Q: The target is the GST C-terminal domain of human elongation factor 1-gamma: TPEAAAQVVQWVSFADSDIVPPASTWVFPTLGIMHHNKQATENAKEEVRRILGLLDAYLKTRTFLVGERVTLADITVVCTLLWLYKQVLEPSFRQAFPNTNRWFLTCINQPQFRAVLGEVKLCEKMAQF

The starting binder is a nanobody, numbered sequentially along its chain: EVQLVESGGGLVQAGGSLRLSCAASGFTLRRYFAGWYRQAPGKQRVVVASITADGTTNYPDSVKGRFTISRDNAKNTVYLQMNSLKPEDTAVYYCAKISLGLRIEIHWGQGTQVTVSS

Backbone model:
């Protein structure tokens, strides 16, 4: 519907504007492709915490971001969070966001995600710089 | 097709300045992490400047204070202003964009030579 399509666009825009910058700032130095700046990393961690909290509250009563099935919104947001979950969101960090974690795991186990991603191993210890 | 084209390299004397440009096509540069990298002969390619989508910049200590990355979203172009150049800055300089998605993908330009004479 037009309302659902508008919601999808809003989530895609949110992922691009709000998630990608702090996710990149935190993850890329752990892979050696960016210089590590301690203050920038700490600022990025706090922004990620805020974002995961927003998602957690939104997902408390929802299985997917828009409607009752996987849409481009879920795909886009999962992809922007993927490397956070793989590299830095160790259990002690991510445990505060149970609804976001449930949603993320639900999405990555859908056939369309598994076909592209294979098995995704979540971070057990935060990657070092 | 995604393309990054560097320009502005050349020969310069120590203490001089150069401004490198990286014109992007096939994508909107402001949505991506962009950076400048350099590779001296026989060495690994290393980052010398980065800029996030929100405009936050970062530099290793070896160039901090001398190099400045900037982005002009209207021209879809990233710049590297290099001041107080030293012979050790001699390298091929590459522009890159880095995509955060299913995989982390780096798209490189072809590079531009910077040579700093003593």
């Amino acid at each position: 519907t037009p309302e659902a399509a508008a919601q999808v666009v809003q989530w895609v825009s949110f992922a691009d504007s709000d998630i990608v910058p702090p996710a990149s700032t935190w993850v890329f130095p752990t892979l050696g492709i960016m210089h590590h700046n301690k203050q920038a990393t700490e600022n990025a961690k706090e922004e990620v915490r805020r974002i995961l909290g927003l998602l957690d509250a939104y997902l408390k009563t929802r299985t997917f971001l828009v409607g009752e099935r996987v849409t481009l919104a879920d795909i886009t947001v999962v992809c922007t969070l993927l490397w956070l979950y793989k590299q830095v969101l160790e259990p002690s960090f991510r445990q505060a966001f149970p609804n976001t974690n449930r949603w993320f795991l639900t999405c990555i186990n859908q056939p369309q995600f598994r076909a592209v991603l294979g098995e995704v191993k979540l971070c057990e210890k935060m990657a070092q710089f | 097709e995604v393309q990054l084209v560097e320009s502005g390299g050349g020969l310069v004397q120590a203490g001089g300045s150069l401004r490198l440009s990286c014109a992007a096509s096939g994508f909107t540069l402001r949505r991506y992490f962009a950076g400048w990298y350099r590779q001296a002969p026989g060495k690994q390619r290393v980052v010398v400047a980065s800029i996030t989508a929100d405009g936050t910049t970062n530099y290793p200590d070896s160039v901090k204070g001398r190099f400045t990355i900037s982005r002009d979203n209207a021209k879809n172009t990233v710049y590297l202003q290099m001041n107080s150049l030293k012979p050790e800055d001699t390298a091929v300089y590459y522009c890159a964009k880095i995509s955060l998605g299913l995989r982390i993908e780096i798209h490189w330009g072809q590079g531009t030579q910077v040579t700093v004479s003593s």

A: All structures and binding outcomes here come from prediction, and none is measured.

Q: How does the first trial, S50→I + T52→N + I106→T, fare?

A: It is computed to be unfavorable. In CDR2, I50 rests more fully against target M34 than serine does, while position 52 stays marginal. In CDR3, T106 loses the isoleucine's contact with target I33, and binder F33, V47 and I104 each lose a contact too. Poorer nonpolar packing may be the cost, though no single substitution can be blamed.

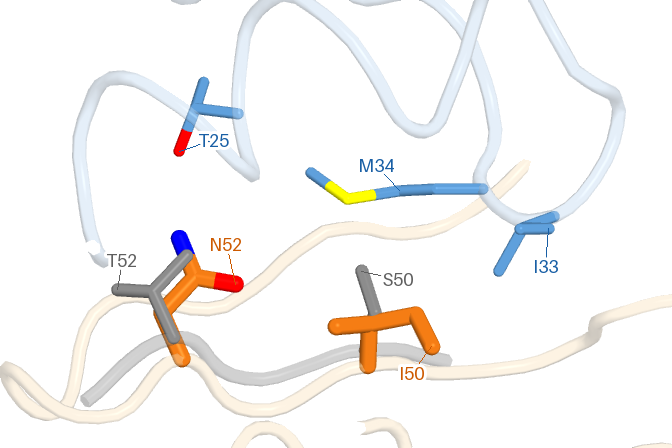
S50→I and T52→N are shown near target T25, I33 and M34, with old side chains gray, new ones orange and target residues blue. In every panel, a dashed line is a polar contact in that particular model; some don't hold up in repeat predictions, and the text doesn't count them.

Q: What about A53→K in CDR2?

A: The prediction is essentially unchanged, so the starting design remains the baseline. Alanine only grazes target P21. Lysine lies against it and reaches target D16 with a salt bridge and a hydrogen bond to its backbone. Binder I104 loses target L31, which might offset those gains.

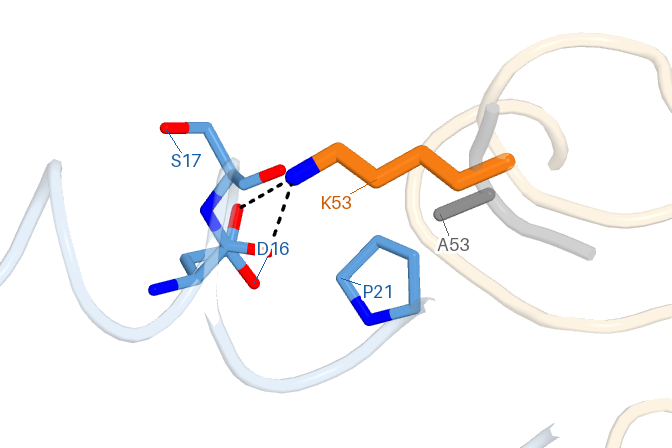
A53→K is shown with target D16, S17 and P21.

Q: And T52→D, next door?

A: That is computed to be unfavorable. Threonine brushes target T25, whereas aspartate finds no lasting partner and the nanobody docks differently. An unpaired charge may be poorly tolerated here, but the contacts don't establish that.

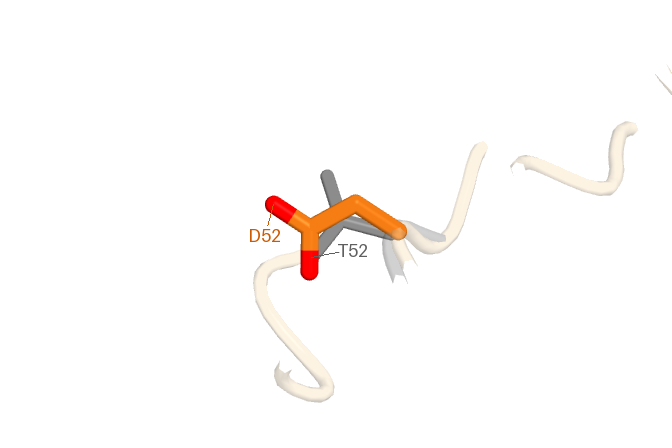
T52→D is shown with the old binder laid onto the new pose.

Q: What does D54→R do?

A: It is computed to be favorable and becomes the baseline. Aspartate at this CDR2 position hardly reaches target P21. Arginine lies along that proline, hydrogen-bonds to the backbone of target S17 and forms a salt bridge with target E47. A long, positive side chain probably suits a site where a short, negative one offers little and may be repelled.

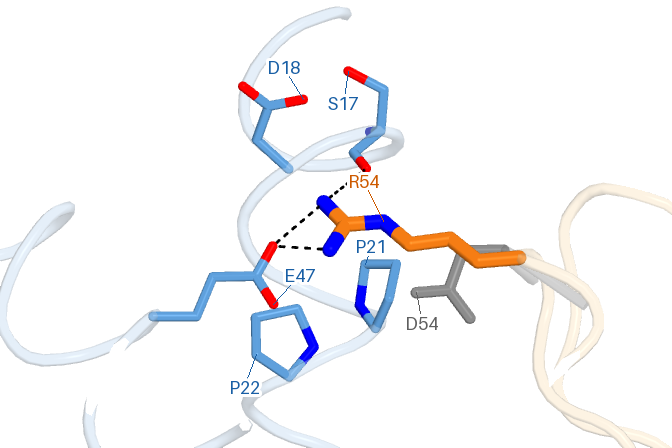
D54→R is shown with target S17, P21 and E47.

Q: With R54 in place, how does A53→Q + Y59→N + G101→T compare?

A: It comes out neutral and is not kept. In CDR2, positions 53 and 59 touch the target only lightly, before and after. In CDR3, T101 gives up the backbone hydrogen bond that glycine makes to target W83, so that bond seems dispensable in this combination.

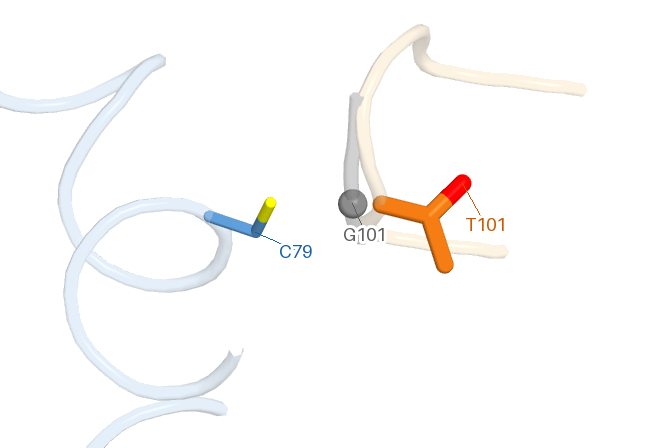
G101→T is shown beside target C79.

Q: What happens with S50→M + N58→H + I104→F?

A: The computed effect is strongly unfavorable. In the baseline, S50 skims target M34, N58 hydrogen-bonds to the backbone of target H35, and I104 in CDR3 nestles among target F28, L31 and W83. The variant cannot be placed reliably, so its contacts are unknown. All three replacements are bulkier, which makes crowding plausible without showing where it would occur.

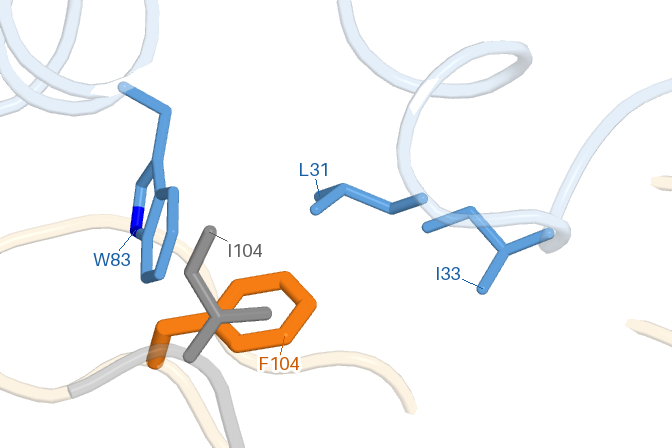
I104→F is shown near target L31, I33 and W83, with the old binder laid onto the new pose.

Q: And S99→T + L100→T + R103→G, all in CDR3?

A: There is no appreciable predicted change, and the baseline stays. L100 touches target V20, A23, F28 and W83, while threonine retains only the aromatic pair. Positions 99 and 103 lose faint contacts. The salt bridge from binder R31 to target D16 also goes, as do contacts made by binder R54 and G101. Binder F33, Y37 and V47 gain packing against target I33, perhaps compensating.

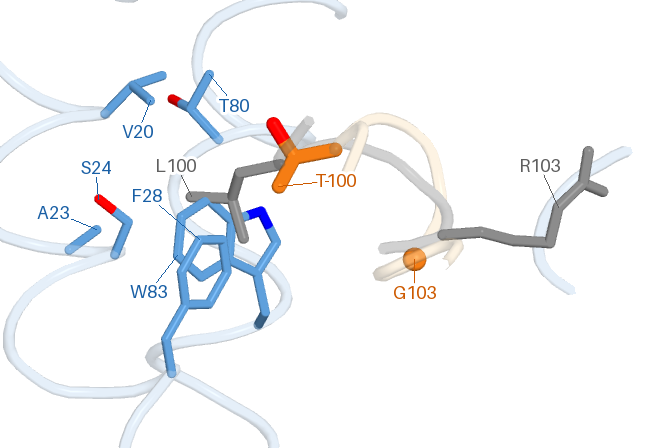
L100→T and R103→G are shown with target V20, A23, F28 and W83.

Q: What is the result of R30→S + N58→D + L100→T?

A: This set is computed to be unfavorable. Position 30 in CDR1 has no stable contact either way. D58 hydrogen-bonds to target H35 and N37, but T100 now holds only target F28, and binder R31, R54 and G101 each lose a polar interaction. The extra packing on target I33 seen in the previous trial is absent, which could explain the difference, although no substitution is isolated.

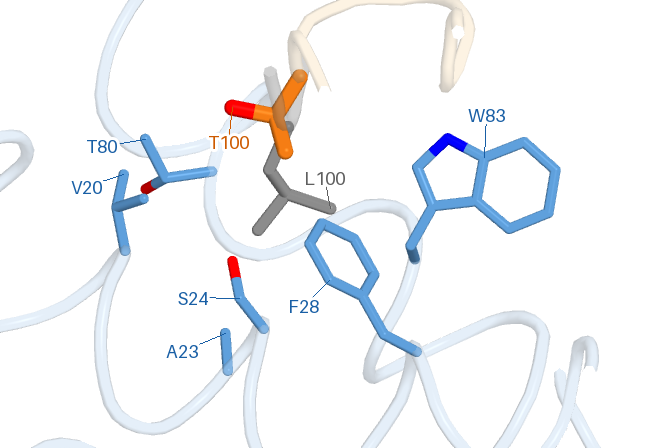
L100→T is shown among target V20, A23, S24, F28 and W83.

Q: How about R54→Y?

A: Tyrosine is computed to be unfavorable, so arginine stays. The ring sits against target P21 and P22, but the bond to target S17 and the salt bridge to target E47 disappear. Added packing, here and elsewhere in the binder, apparently cannot replace them.

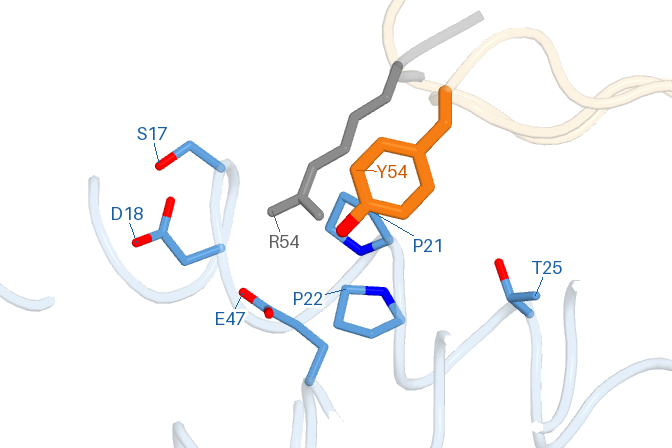
R54→Y is shown with target S17, P21, P22 and E47.

Q: What comes of R31→S + T52→N + A53→K?

A: Together they are computed to be favorable, and all three join R54 in the baseline. The salt bridge to target D16 passes from R31 in CDR1 to K53, which also leans on target P21. S31 has no steady partner, and N52, like threonine, just brushes target T25. Since A53→K alone is neutral on the starting design, lysine may help more once R31 no longer shares D16. N52 or the presence of R54 could also matter.

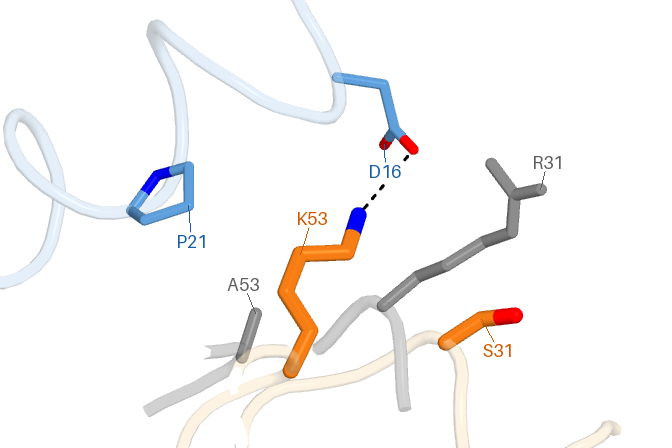
A53→K and R31→S are shown with target D16 and P21.

Q: From there, what does K53→A + L100→F + G101→L give?

A: The result is about level, and the set is not carried forward. A53 lets go of target D16 and P21. F100 keeps the leucine's contacts and adds target V27, while L101 preserves the backbone hydrogen bond to target W83. Gains in CDR3 may balance the loss in CDR2.

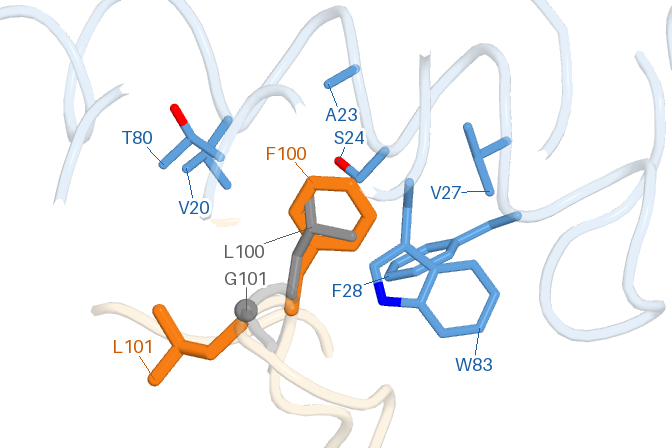
L100→F and G101→L are shown with target V20, V27, F28 and W83.

Q: And L29→S in CDR1?

A: It is computed to be unfavorable. Neither side chain makes lasting contact with the target, so the effect looks indirect. Binder Y32 gains contact with target V20, P21 and S24, while binder K53 loses target P21 and binder L100 loses target A23. Leucine may support the shape of CDR1 from within.

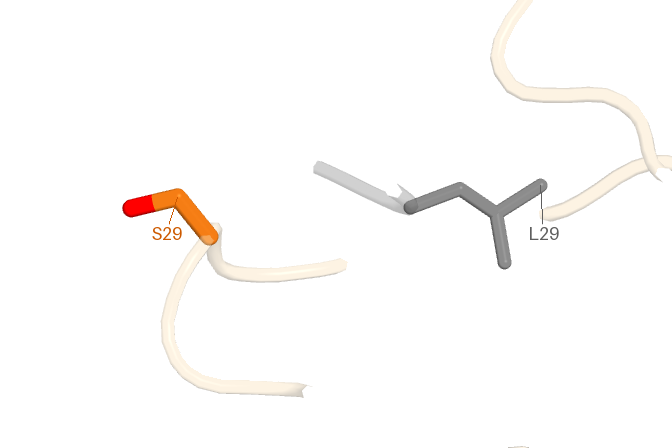
L29→S is shown with the old binder superimposed on the new pose.

Q: How does N58→E turn out?

A: Glutamate is computed to be favorable and enters the baseline. Asparagine at this stage rests against target M34 and H35. Glutamate keeps M34 and trades H35 for contact and a hydrogen bond with target N37. Its longer reach may suit this target loop. D58 also bonds to N37 in an unfavorable trial, but the accompanying substitutions prevent a clean comparison.

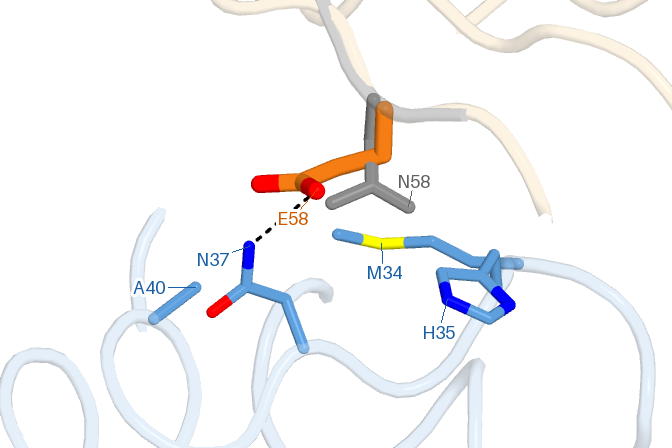
N58→E is shown with target M34, H35, N37 and A40.

Q: What does R54→Y do on this baseline?

A: Here it is computed to be strongly unfavorable. Tyrosine retains both the bond to the backbone of target S17 and the contact with target P21, but lacks the salt bridge to target E47. Binder K53 and E58 also lose contacts, while binder F33 and Y37 gain some. Both tyrosine trials lose the E47 pairing, which suggests that arginine's charge matters.

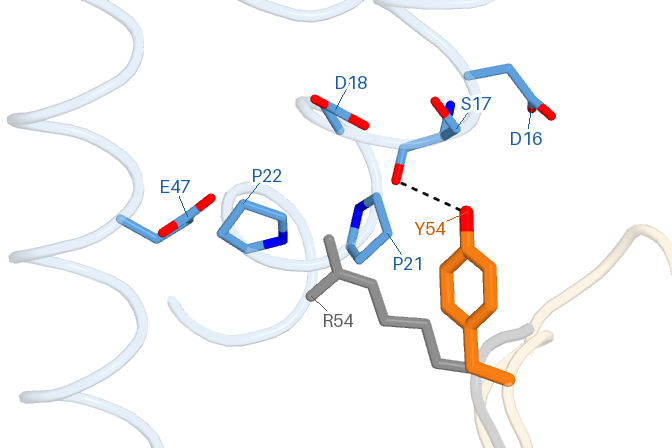
R54→Y is shown with target D16, S17, P21 and E47.

Q: And I104→V in CDR3?

A: The smaller side chain is computed to be unfavorable. Like isoleucine, valine touches target F28 and W83. It even adds target L31, and binder L102 gains target V116, so the contacts don't explain the result.

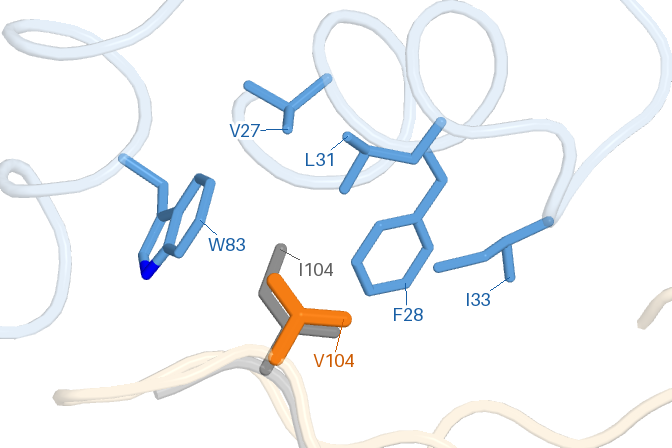
I104→V is shown with target F28, L31, I33 and W83.

Q: Which design is best overall?

A: The one carrying R31→S + T52→N + A53→K + D54→R + N58→E is computed to be far more favorable than the start, with a confidently predicted interface. Its sequence is: EVQLVESGGGLVQAGGSLRLSCAASGFTLRSYFAGWYRQAPGKQRVVVASINKRGTTEYPDSVKGRFTISRDNAKNTVYLQMNSLKPEDTAVYYCAKISLGLRIEIHWGQGTQVTVSS

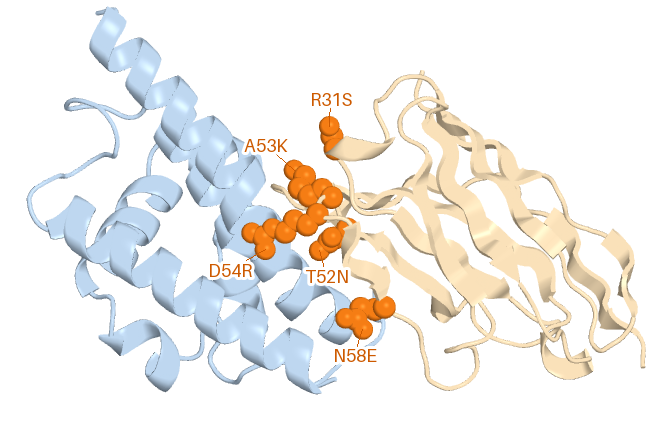
The whole final complex is shown with the target pale blue, the binder pale orange and the side chains that differ from the start as orange spheres.

Q: What does this target want from a binder?

A: The predictions favor long, charged CDR2 side chains beside a hydrophobic center. The clearest preference is arginine at 54, facing target S17, P21 and E47. Glutamate at 58 reaches target N37. Lysine at 53 pairs with target D16, though its benefit appears only in combination.

The center relies on nonpolar binder residues: F33, I98, L100, I104 and I106 cover the patch around target F28, I33 and W83, while L102 meets target C79 and L117. The binder backbone at 101 and 102 hydrogen-bonds to target W83, and framework Y37, V47 and P60 hold the target loop from I33 to H35.

The predictions argue against tyrosine or aspartate at 54, aspartate at 52, serine at 29, valine at 104, and the bulky M50, H58 and F104 together. They also show that extra contacts alone need not improve predicted binding.